Substitutions in an antibody Fv against a DUF6883 domain-containing protein

The target, a DUF6883 domain-containing protein from Methylobacteriaceae (residues unprefixed): MSLDDQPTSWLIDQDKITKYLLNLTHRSGGPKPRFFLAFGFAIERPQILAHALASHPILNPPGRERTMPLGYPRLVFEGPLETPDGRAPQIRTVWQCEHPTEARFLTAVPLTR

The starting Fv (heavy chain H:, light chain L:, each numbered sequentially): VH: QVQLQESGPGLVKPSETLSLTCTVSGFSMEGYDFHWVRQAPGKGLEWLGVITAFGRTYYNTPFTSRLTISVDTSKNQFSLKLSSVTAADTAVYYCARSFLFVIDHWGQGTLVTVSS VL: EIVLTQSPDFQSVTPKEKVTITCRASQSVYRRLHWYQQKPDQSPKLLIKHASDLESGIPSRFSGSGSGTDFTLTINSLEAEDAATYYCQQSLRYPFTFGQGTKLEIK

In silico complex, binder last:
């Protein structure tokens, strides 16, 4: 397992954007919708947040692998997220490696410090 | 269907500003990054800079004081201004787009000659 | 700044032969290395992305390999239309950089 063997495709289900991360009424989202909206993302342009999240692992190598005993391995990246307002806050993105070349977005967590 | 087309003057006098426009068609500009790359006659490719999907610009080190890249999404255009040109700036200038950091489409290129 | 060094600078090649071009990065770029073909008087065209992923519409005789600092572009059974200059390019960080190019000519 080499850092050079990391996925080249970063997949994001649209529902993660529209129904979770940018949805103020999502029960499990907590403060996340307010966070992303405050940095200039908008539910009307979900592709902008999708682009930023897919860019995050590319801009913040090498990440860290987490072994999951009963599931797919995960990759965790921490670093600045590109935002429309340019403030680029620190976040953690978590990805599930369901295929050797592809990773699927699981969640993004603001890092207040 | 994806097209990028450079336009602008082919001849620029030394010390003046080189100004080029790239008009895009066949796709929405939203979610893409846009680049300028040049190639001096008989030489290799030289990356000049990018304007990102978030409006940020990054310029190659030798050009940070002379280069401006901007975008006008209402016109499906992005542009380059390179100030204080010399003969060393004579090149074919390409516009290009990238998705997730991969440049996947290029314009046809336009030759700009800097001459007295 | 990440420097990419290609080898060879120039190669004269017989049709149907296998051609190998190398690209070495001054530091690891993981798999964020891409290959472009530029035919005479044309703009560059993306051949391979992420070291080994063949772009749609590119003939299967083209392949790429490598990761980290050492990369290879291979043309299995060269055709006359493959006479061009080939560039590697890294996208790990700005400024993006290109190799100096490898010119292939047909004997």
């Amino acid at each position: 397992m080499s850092l050079d063997d990391q996925p080249t495709s970063w997949l994001i289900d649209q529902d993660k954007i529209t129904k979770y991360l940018l949805n103020l009424t999502h029960r499990s989202g907590g403060p996340k919708p307010r966070f992303f909206l405050a940095f200039g993302f908008a539910i009307e342009r979900p592709q902008i947040l999708a682009h930023a999240l897919a860019s995050h692992p590319i801009l913040n190598p090498p990440g860290r692998e987490r072994t999951m005993p009963l599931g797919y391995p995960r990759l965790v990246f921490e670093g600045p997220l590109e935002t429309p307002d340019g403030r680029a806050p620190q976040i953690r993105t978590v990805w599930q490696c369901e295929h050797p070349t592809e990773a699927r977005f699981l969640t993004a967590v603001p890092l207040t410090r | 269907q994806v097209q990028l087309q450079e336009s602008g003057p082919g001849l620029v006098k030394p010390s003046e500003t080189l100004s080029l426009t790239c008009t895009v068609s066949g796709f929405s500009m939203e979610g893409y990054d846009f680049h300028w790359v040049r190639q001096a006659p008989g030489k290799g490719l030289e990356w000049l800079g990018v304007i990102t999907a978030f409006g940020r610009t990054y310029y190659n080190t030798p050009f940070t004081s002379r280069l401006t890249i901007s975008v006008d999404t209402s016109k499906n255009q992005f542009s380059l201004k390179l100030s204080s040109v010399t003969a060393a700036d004579t090149a074919v200038y390409y516009c290009a787009r990238s998705f997730l950091f991969v440049i996947d489409h290029w314009g046809q290129g336009t030759l700009v000659t800097v001459s007295s | 700044e990440i420097v990419l060094t290609q080898s060879p600078d120039f190669q004269s090649v017989t049709p149907k032969e296998k051609v190998t071009i190398t690209c070495r990065a001054s530091q690891s770029v993981y798999r964020r290395l891409h290959w472009y073909q530029q035919k005479p008087d044309q703009s560059p065209k993306l051949l391979i992305k992420h070291a080994s992923d063949l772009e749609s519409g590119i003939p299967s005789r083209f392949s790429g390999s490598g990761s980290g600092t050492d990369f290879t572009l291979t043309i299995n059974s060269l055709e006359a239309e493959d006479a061009a200059t080939y560039y590697c390019q890294q996208s790990l960080r700005y400024p993006f950089t290109f190799g100096q190019g490898t010119k292939l000519e047909i004997k």

All structures and changes in binding were predicted by computation, and none was confirmed by measurement.

Round 1. When L:R32F went into the binder, predicted affinity fell sharply. The arginine, in CDR-L1, had rested against target I58, and the variant could not be placed reliably on the target. A phenyl ring ought to suit isoleucine, so the missing polar group may have mattered.

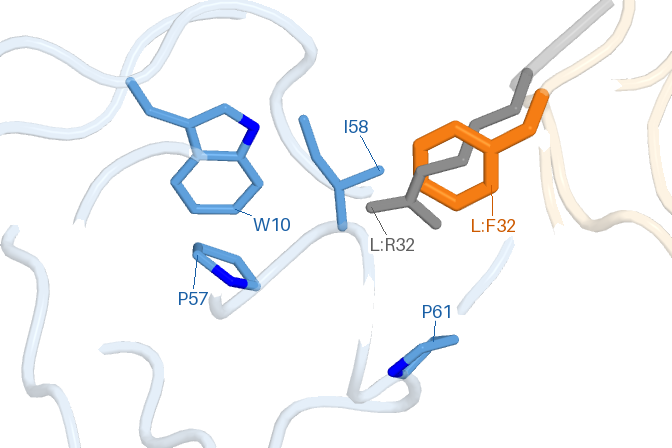
L:R32F beside target W10, P57, I58 and P61, with the old side chain gray, the new one orange and target residues blue. In every panel, a dashed line is a polar contact in that particular model; the discussion ignores those that don't recur across predictions.

Round 2. With the starting design still the baseline, L:R32Y raised predicted affinity and became the running best. Tyrosine kept the I58 contact and also reached T8. It differs from phenylalanine only by a hydroxyl, which suggested that this site preferred a large side chain able to hydrogen-bond.

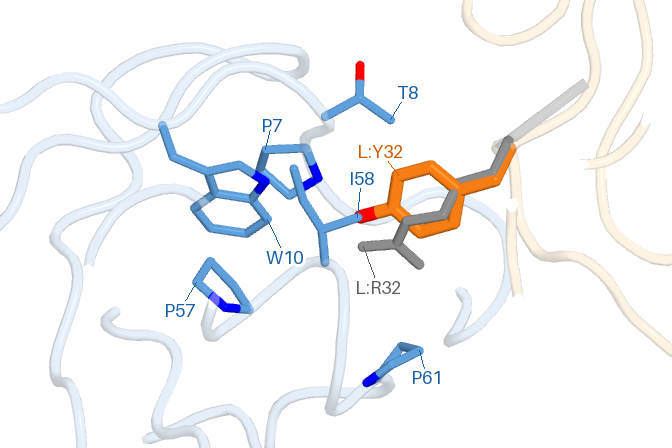
L:R32Y with target T8, W10 and I58.

Round 3. The H:F99S variant was expected to bind less tightly than the running best and was dropped. This CDR-H3 phenylalanine had only grazed H51, but serine made no lasting contact, and neighboring H:L100 lost H51 too. The ring probably helped hold the loop in shape.

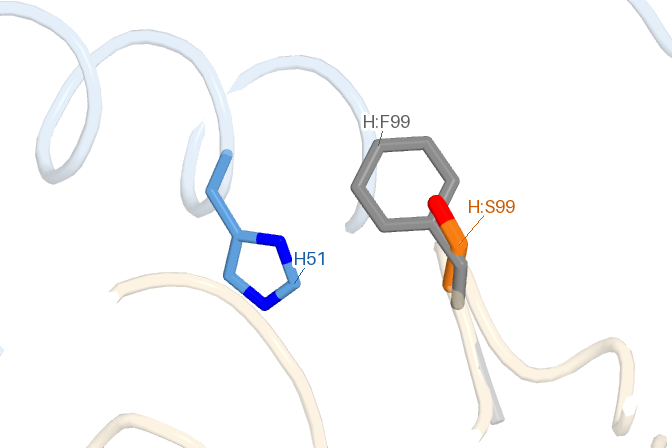
H:F99S beside target H51.

Round 4. The predicted effect of H:L100T on binding was strongly negative, so leucine stayed. It had lain against H51 and A54 on a target helix, whereas the variant gave no dependable model of the complex. Threonine, shorter and more polar, presumably covered that surface poorly.

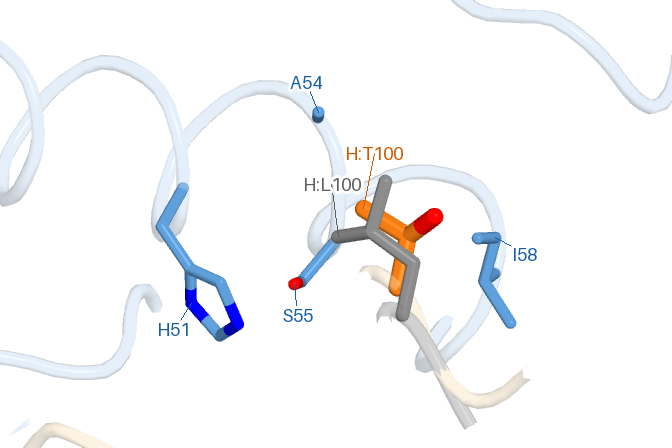
H:L100T with target H51, A54, S55 and I58.

Round 5. When H:E30D, H:Y58R and H:F101G went in together, computed affinity fell steeply, and none was kept. In CDR-H1, aspartate preserved the salt bridge to R45 but lost the Q47 hydrogen bond and the I48 contact. In CDR-H2, H:Y58R gave up a marginal touch on E82. Glycine removed the CDR-H3 ring that had covered S55, I58 and L59, although H:L100 picked up S55 and I58. Losing that ring was plausibly the main cost, but it was not tested alone.

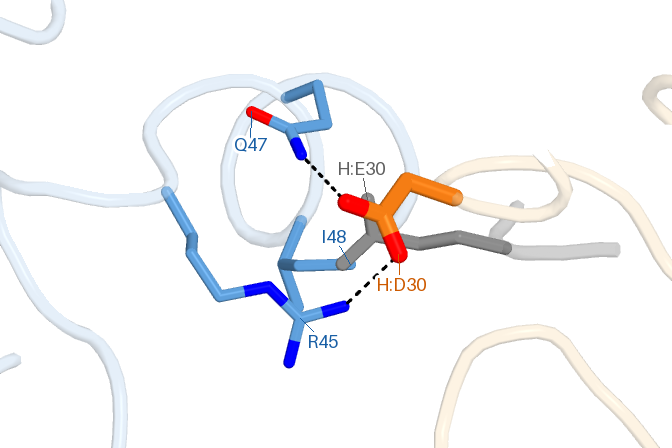
H:E30D with target R45, Q47 and I48.

Round 6. Relative to the running best, H:F54N greatly lowered predicted affinity and was discarded. The CDR-H2 phenylalanine had sat between helix residues I48 and A52 and loop residues E82, T83 and P84. With asparagine, no convincing binding mode emerged, probably because a small amide could not replace so much buried nonpolar surface.

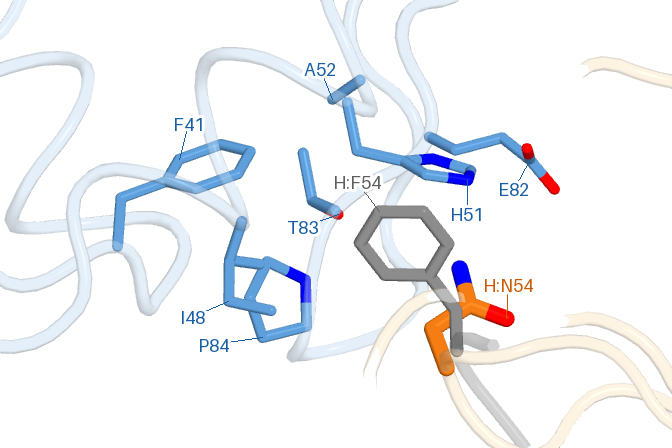
H:F54N, laid onto the earlier design's pose, among target I48, A52, E82, T83 and P84.

Round 7. The L:Y30V variant was predicted to bind more weakly than the running best, so tyrosine remained. Its ring had stretched from CDR-L1 to target L3, P61 and P62, while valine touched L3 and D4. New hydrogen bonds from L:R31 to the Q6 backbone and L:Y32 to W10 apparently did not offset losing the prolines and the bond from framework L:S67 to D5.

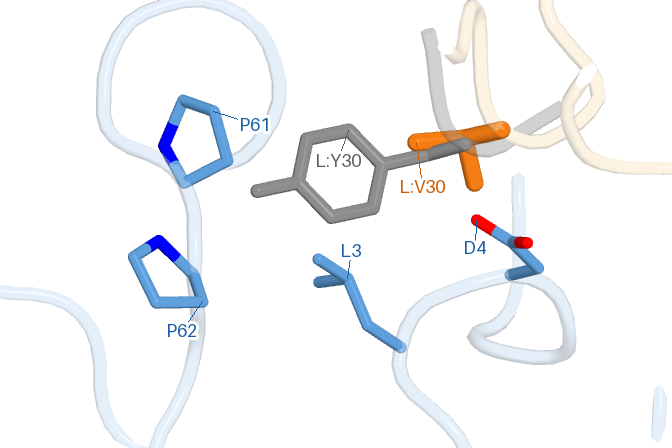
L:Y30V with target L3, D4, P61 and P62.

Round 8. The combined effect of H:F54A, H:F101K and L:H50Q on modelled binding was strongly negative, and all were discarded. They removed the ring beside I48 and P84, put a charge where phenylalanine had met I58 and L59, and replaced the CDR-L2 histidine touching T8. The resulting complex was too uncertain to interpret, and the cost could not be divided among them.

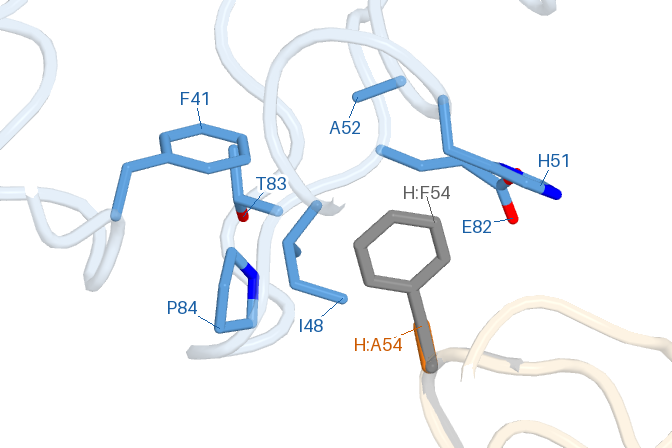
H:F54A, laid onto the earlier design's pose, near target I48, A52 and P84.

Round 9. When H:E30D, H:F101M and L:Y32R were introduced, predicted affinity fell, and the running best stood. Aspartate kept Q47 and I48 but lost the R45 salt bridge. Methionine held I58 and L59, as a flexible hydrophobic residue might, but let go of S55. The restored arginine traded T8 for hydrogen bonds to the backbone of P57 and I58. No single substitution could be blamed.

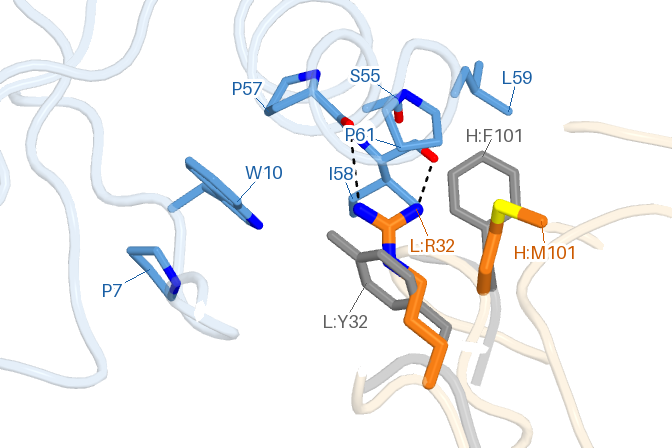
L:Y32R and H:F101M with target S55, P57, I58 and L59.

Round 10. Against the running best, H:F54P, L:S28G and L:Y30A together lowered predicted affinity severely and were not kept. They removed the rings that had met I48 and P84 on one side and P61 and P62 on the other, along with the serine hydroxyl bonded to D4. No reliable placement was found. Proline and glycine may also have disturbed their loops.

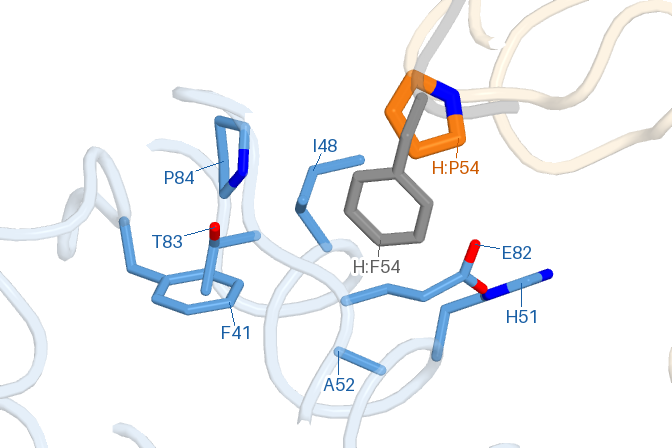
H:F54P, laid onto the earlier design's pose, near target I48, A52 and P84.

Round 11. The L:S28K variant was expected to bind less tightly than the running best and was set aside. Lysine turned the CDR-L1 hydrogen bond to D4 into a salt bridge, but L:R31 lost its packing against D5, and L:S67 its hydrogen bond there. The charge suited this acidic patch, yet the longer side chain seemed to unsettle its neighbors.

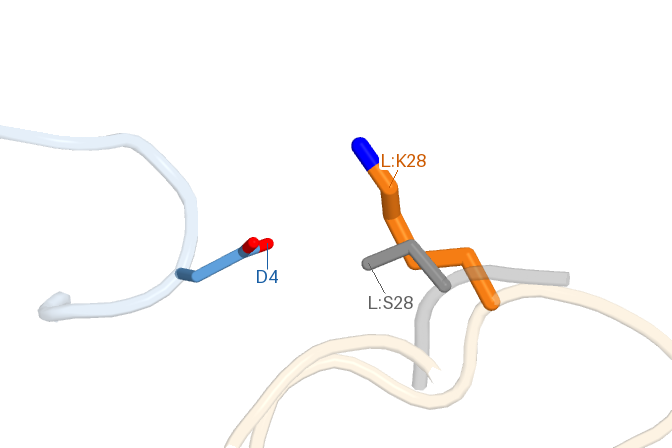
L:S28K beside target D4.

Round 12. The computed effect of H:F99L, H:L100I and L:Y32F on binding was strongly negative, and none was retained. The original residues had met H51, A54, T8 and I58, but their replacements could not be located with confidence. Phenylalanine at L:32 echoed round 1 and was a reasonable suspect, although the CDR-H3 changes may have contributed.

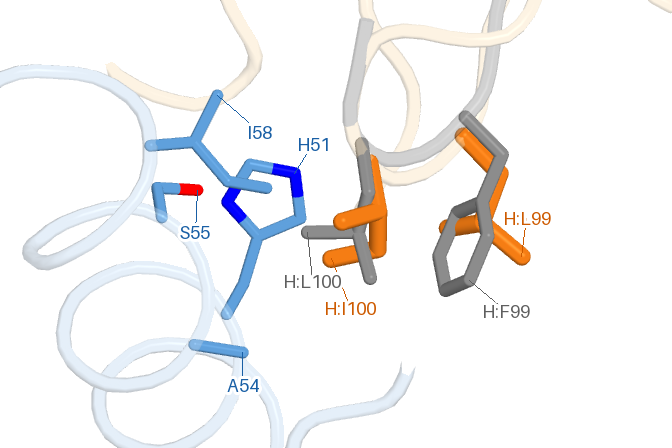
H:L100I and H:F99L with target H51, A54, S55 and I58.

Round 13. When H:F54L, H:L100I and L:Y30A went into the binder, predicted affinity dropped, leaving the running best unchanged. Leucine kept the phenylalanine's partners and added F41 and H51, and isoleucine still met H51 and A54. Alanine lost P61 and P62, as valine had, and hydrogen bonds from the H:G31 backbone to H51 and from H:R56 to the G86 backbone disappeared. The decline was milder than with the other H:F54 replacements, hinting that hydrophobic bulk could partly stand in for the ring.

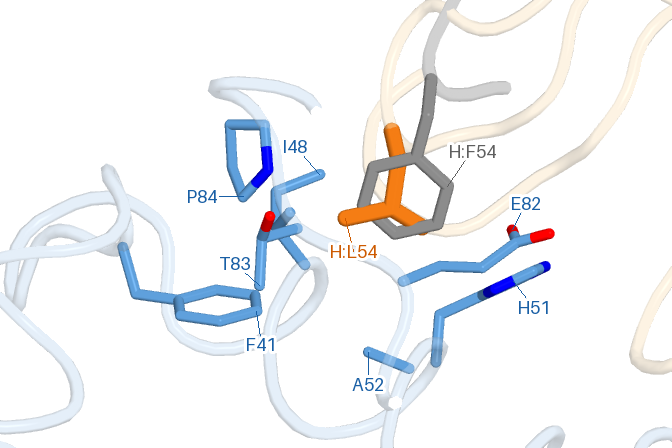
H:F54L among target F41, I48, H51, A52 and P84.

Round 14. With the running best as the baseline, L:Y30P sharply lowered predicted affinity and was rejected. The ring that had covered target L3, P61 and P62 was gone, and no trustworthy complex emerged. Proline fared worse than valine, perhaps because it also constrained the CDR-L1 backbone.

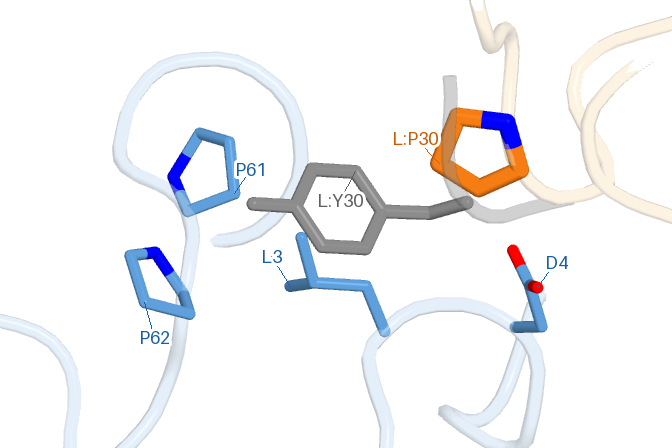
L:Y30P with target L3, D4, P61 and P62.

Round 15. The L:Y94F variant was predicted to bind more tightly than the running best and replaced it. The CDR-L3 tyrosine had made no persistent contact, whereas phenylalanine settled against L59, a nonpolar partner that probably favored a ring without the hydroxyl. Elsewhere, H:T52 gained a hydrogen bond to E82 and H:R56 leaned on that residue, while hydrogen bonds to Q47 and G86 and the H:F101 contact with S55 were lost.

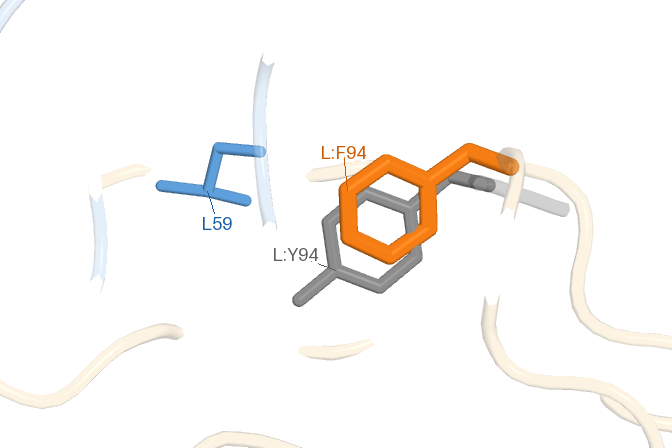
L:Y94F beside target L59, with the old binder laid onto the new pose.

Round 16. The joint effect of H:G31L, H:Y32K and L:Y32R on predicted binding was positive, and all were carried forward. In CDR-H1, glycine had only brushed H51, while leucine lay across Q47, I48 and H51. Neither residue at H:32 engaged the target steadily. At L:32, tyrosine's packing on T8 and I58 and its hydrogen bonds to W10 and the P7 backbone gave way to arginine's bonds to the P57 and I58 backbone. H:R56 lost a salt bridge to E82. Better coverage of the helix was an attractive explanation, but leucine was never tested alone.

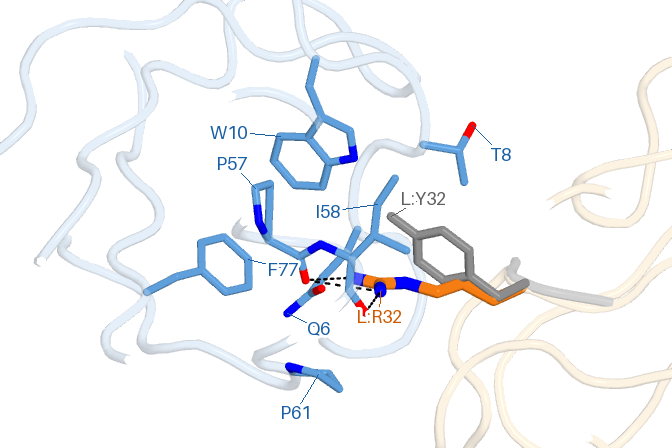
L:Y32R with target T8, W10, P57 and I58.

Round 17. When H:E30D was made on its own, predicted affinity held about level, and the running best kept glutamate. Aspartate maintained the R45 salt bridge but no longer reached I48, suggesting that charge mattered more than length here.

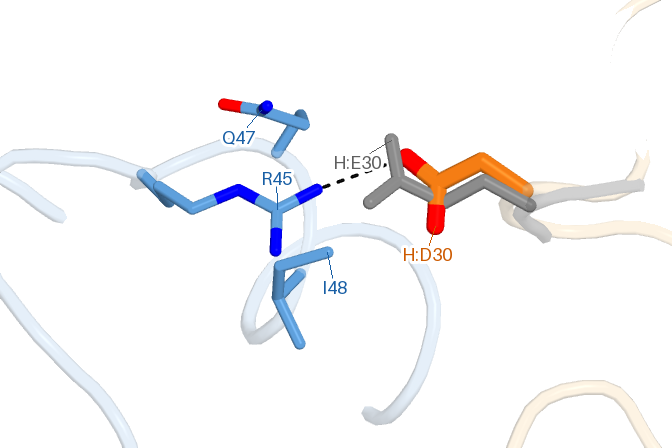
H:E30D beside target R45, Q47 and I48.

The best design overall came from round 16 and was predicted to bind far better than the start, with a confidently modelled interface. It carried H:G31L, H:Y32K and L:Y94F, with L:32 back at its original arginine.

Its sequence was: VH: QVQLQESGPGLVKPSETLSLTCTVSGFSMELKDFHWVRQAPGKGLEWLGVITAFGRTYYNTPFTSRLTISVDTSKNQFSLKLSSVTAADTAVYYCARSFLFVIDHWGQGTLVTVSS VL: EIVLTQSPDFQSVTPKEKVTITCRASQSVYRRLHWYQQKPDQSPKLLIKHASDLESGIPSRFSGSGSGTDFTLTINSLEAEDAATYYCQQSLRFPFTFGQGTKLEIK

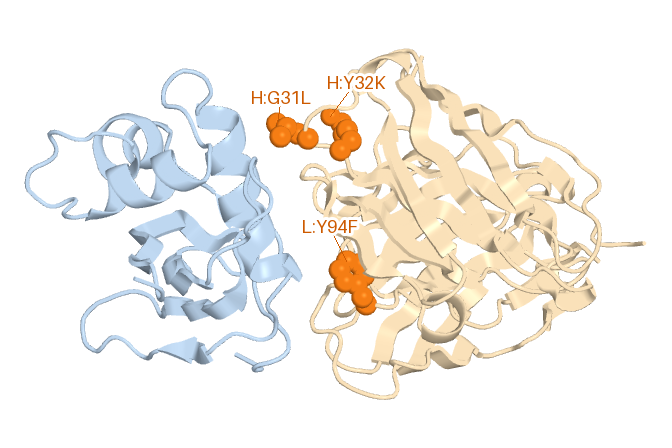
The whole final complex, with the target pale blue, the binder pale orange and side chains that differ from the start as orange spheres.

The predictions favored hydrophobic cover along the target from Q47 to L59. That meant phenylalanine at H:54 between the helix and the E82–P84 loop, H:F99 and H:L100 around H51 and A54, H:F101 against I58 and L59, and L:F94 against L59. Leucine at H:31 extended this cover, though its benefit was seen only in combination.

Around that core, they favored tyrosine at L:30 beside target L3 and P62, a large hydrogen-bonding residue such as arginine or tyrosine at L:32, and serine over lysine at L:28. Either acidic residue served at H:30, opposite R45. They argued against small or polar replacements for the hydrophobic CDR-H2 and CDR-H3 residues, phenylalanine at L:32, and short side chains at L:30, especially proline.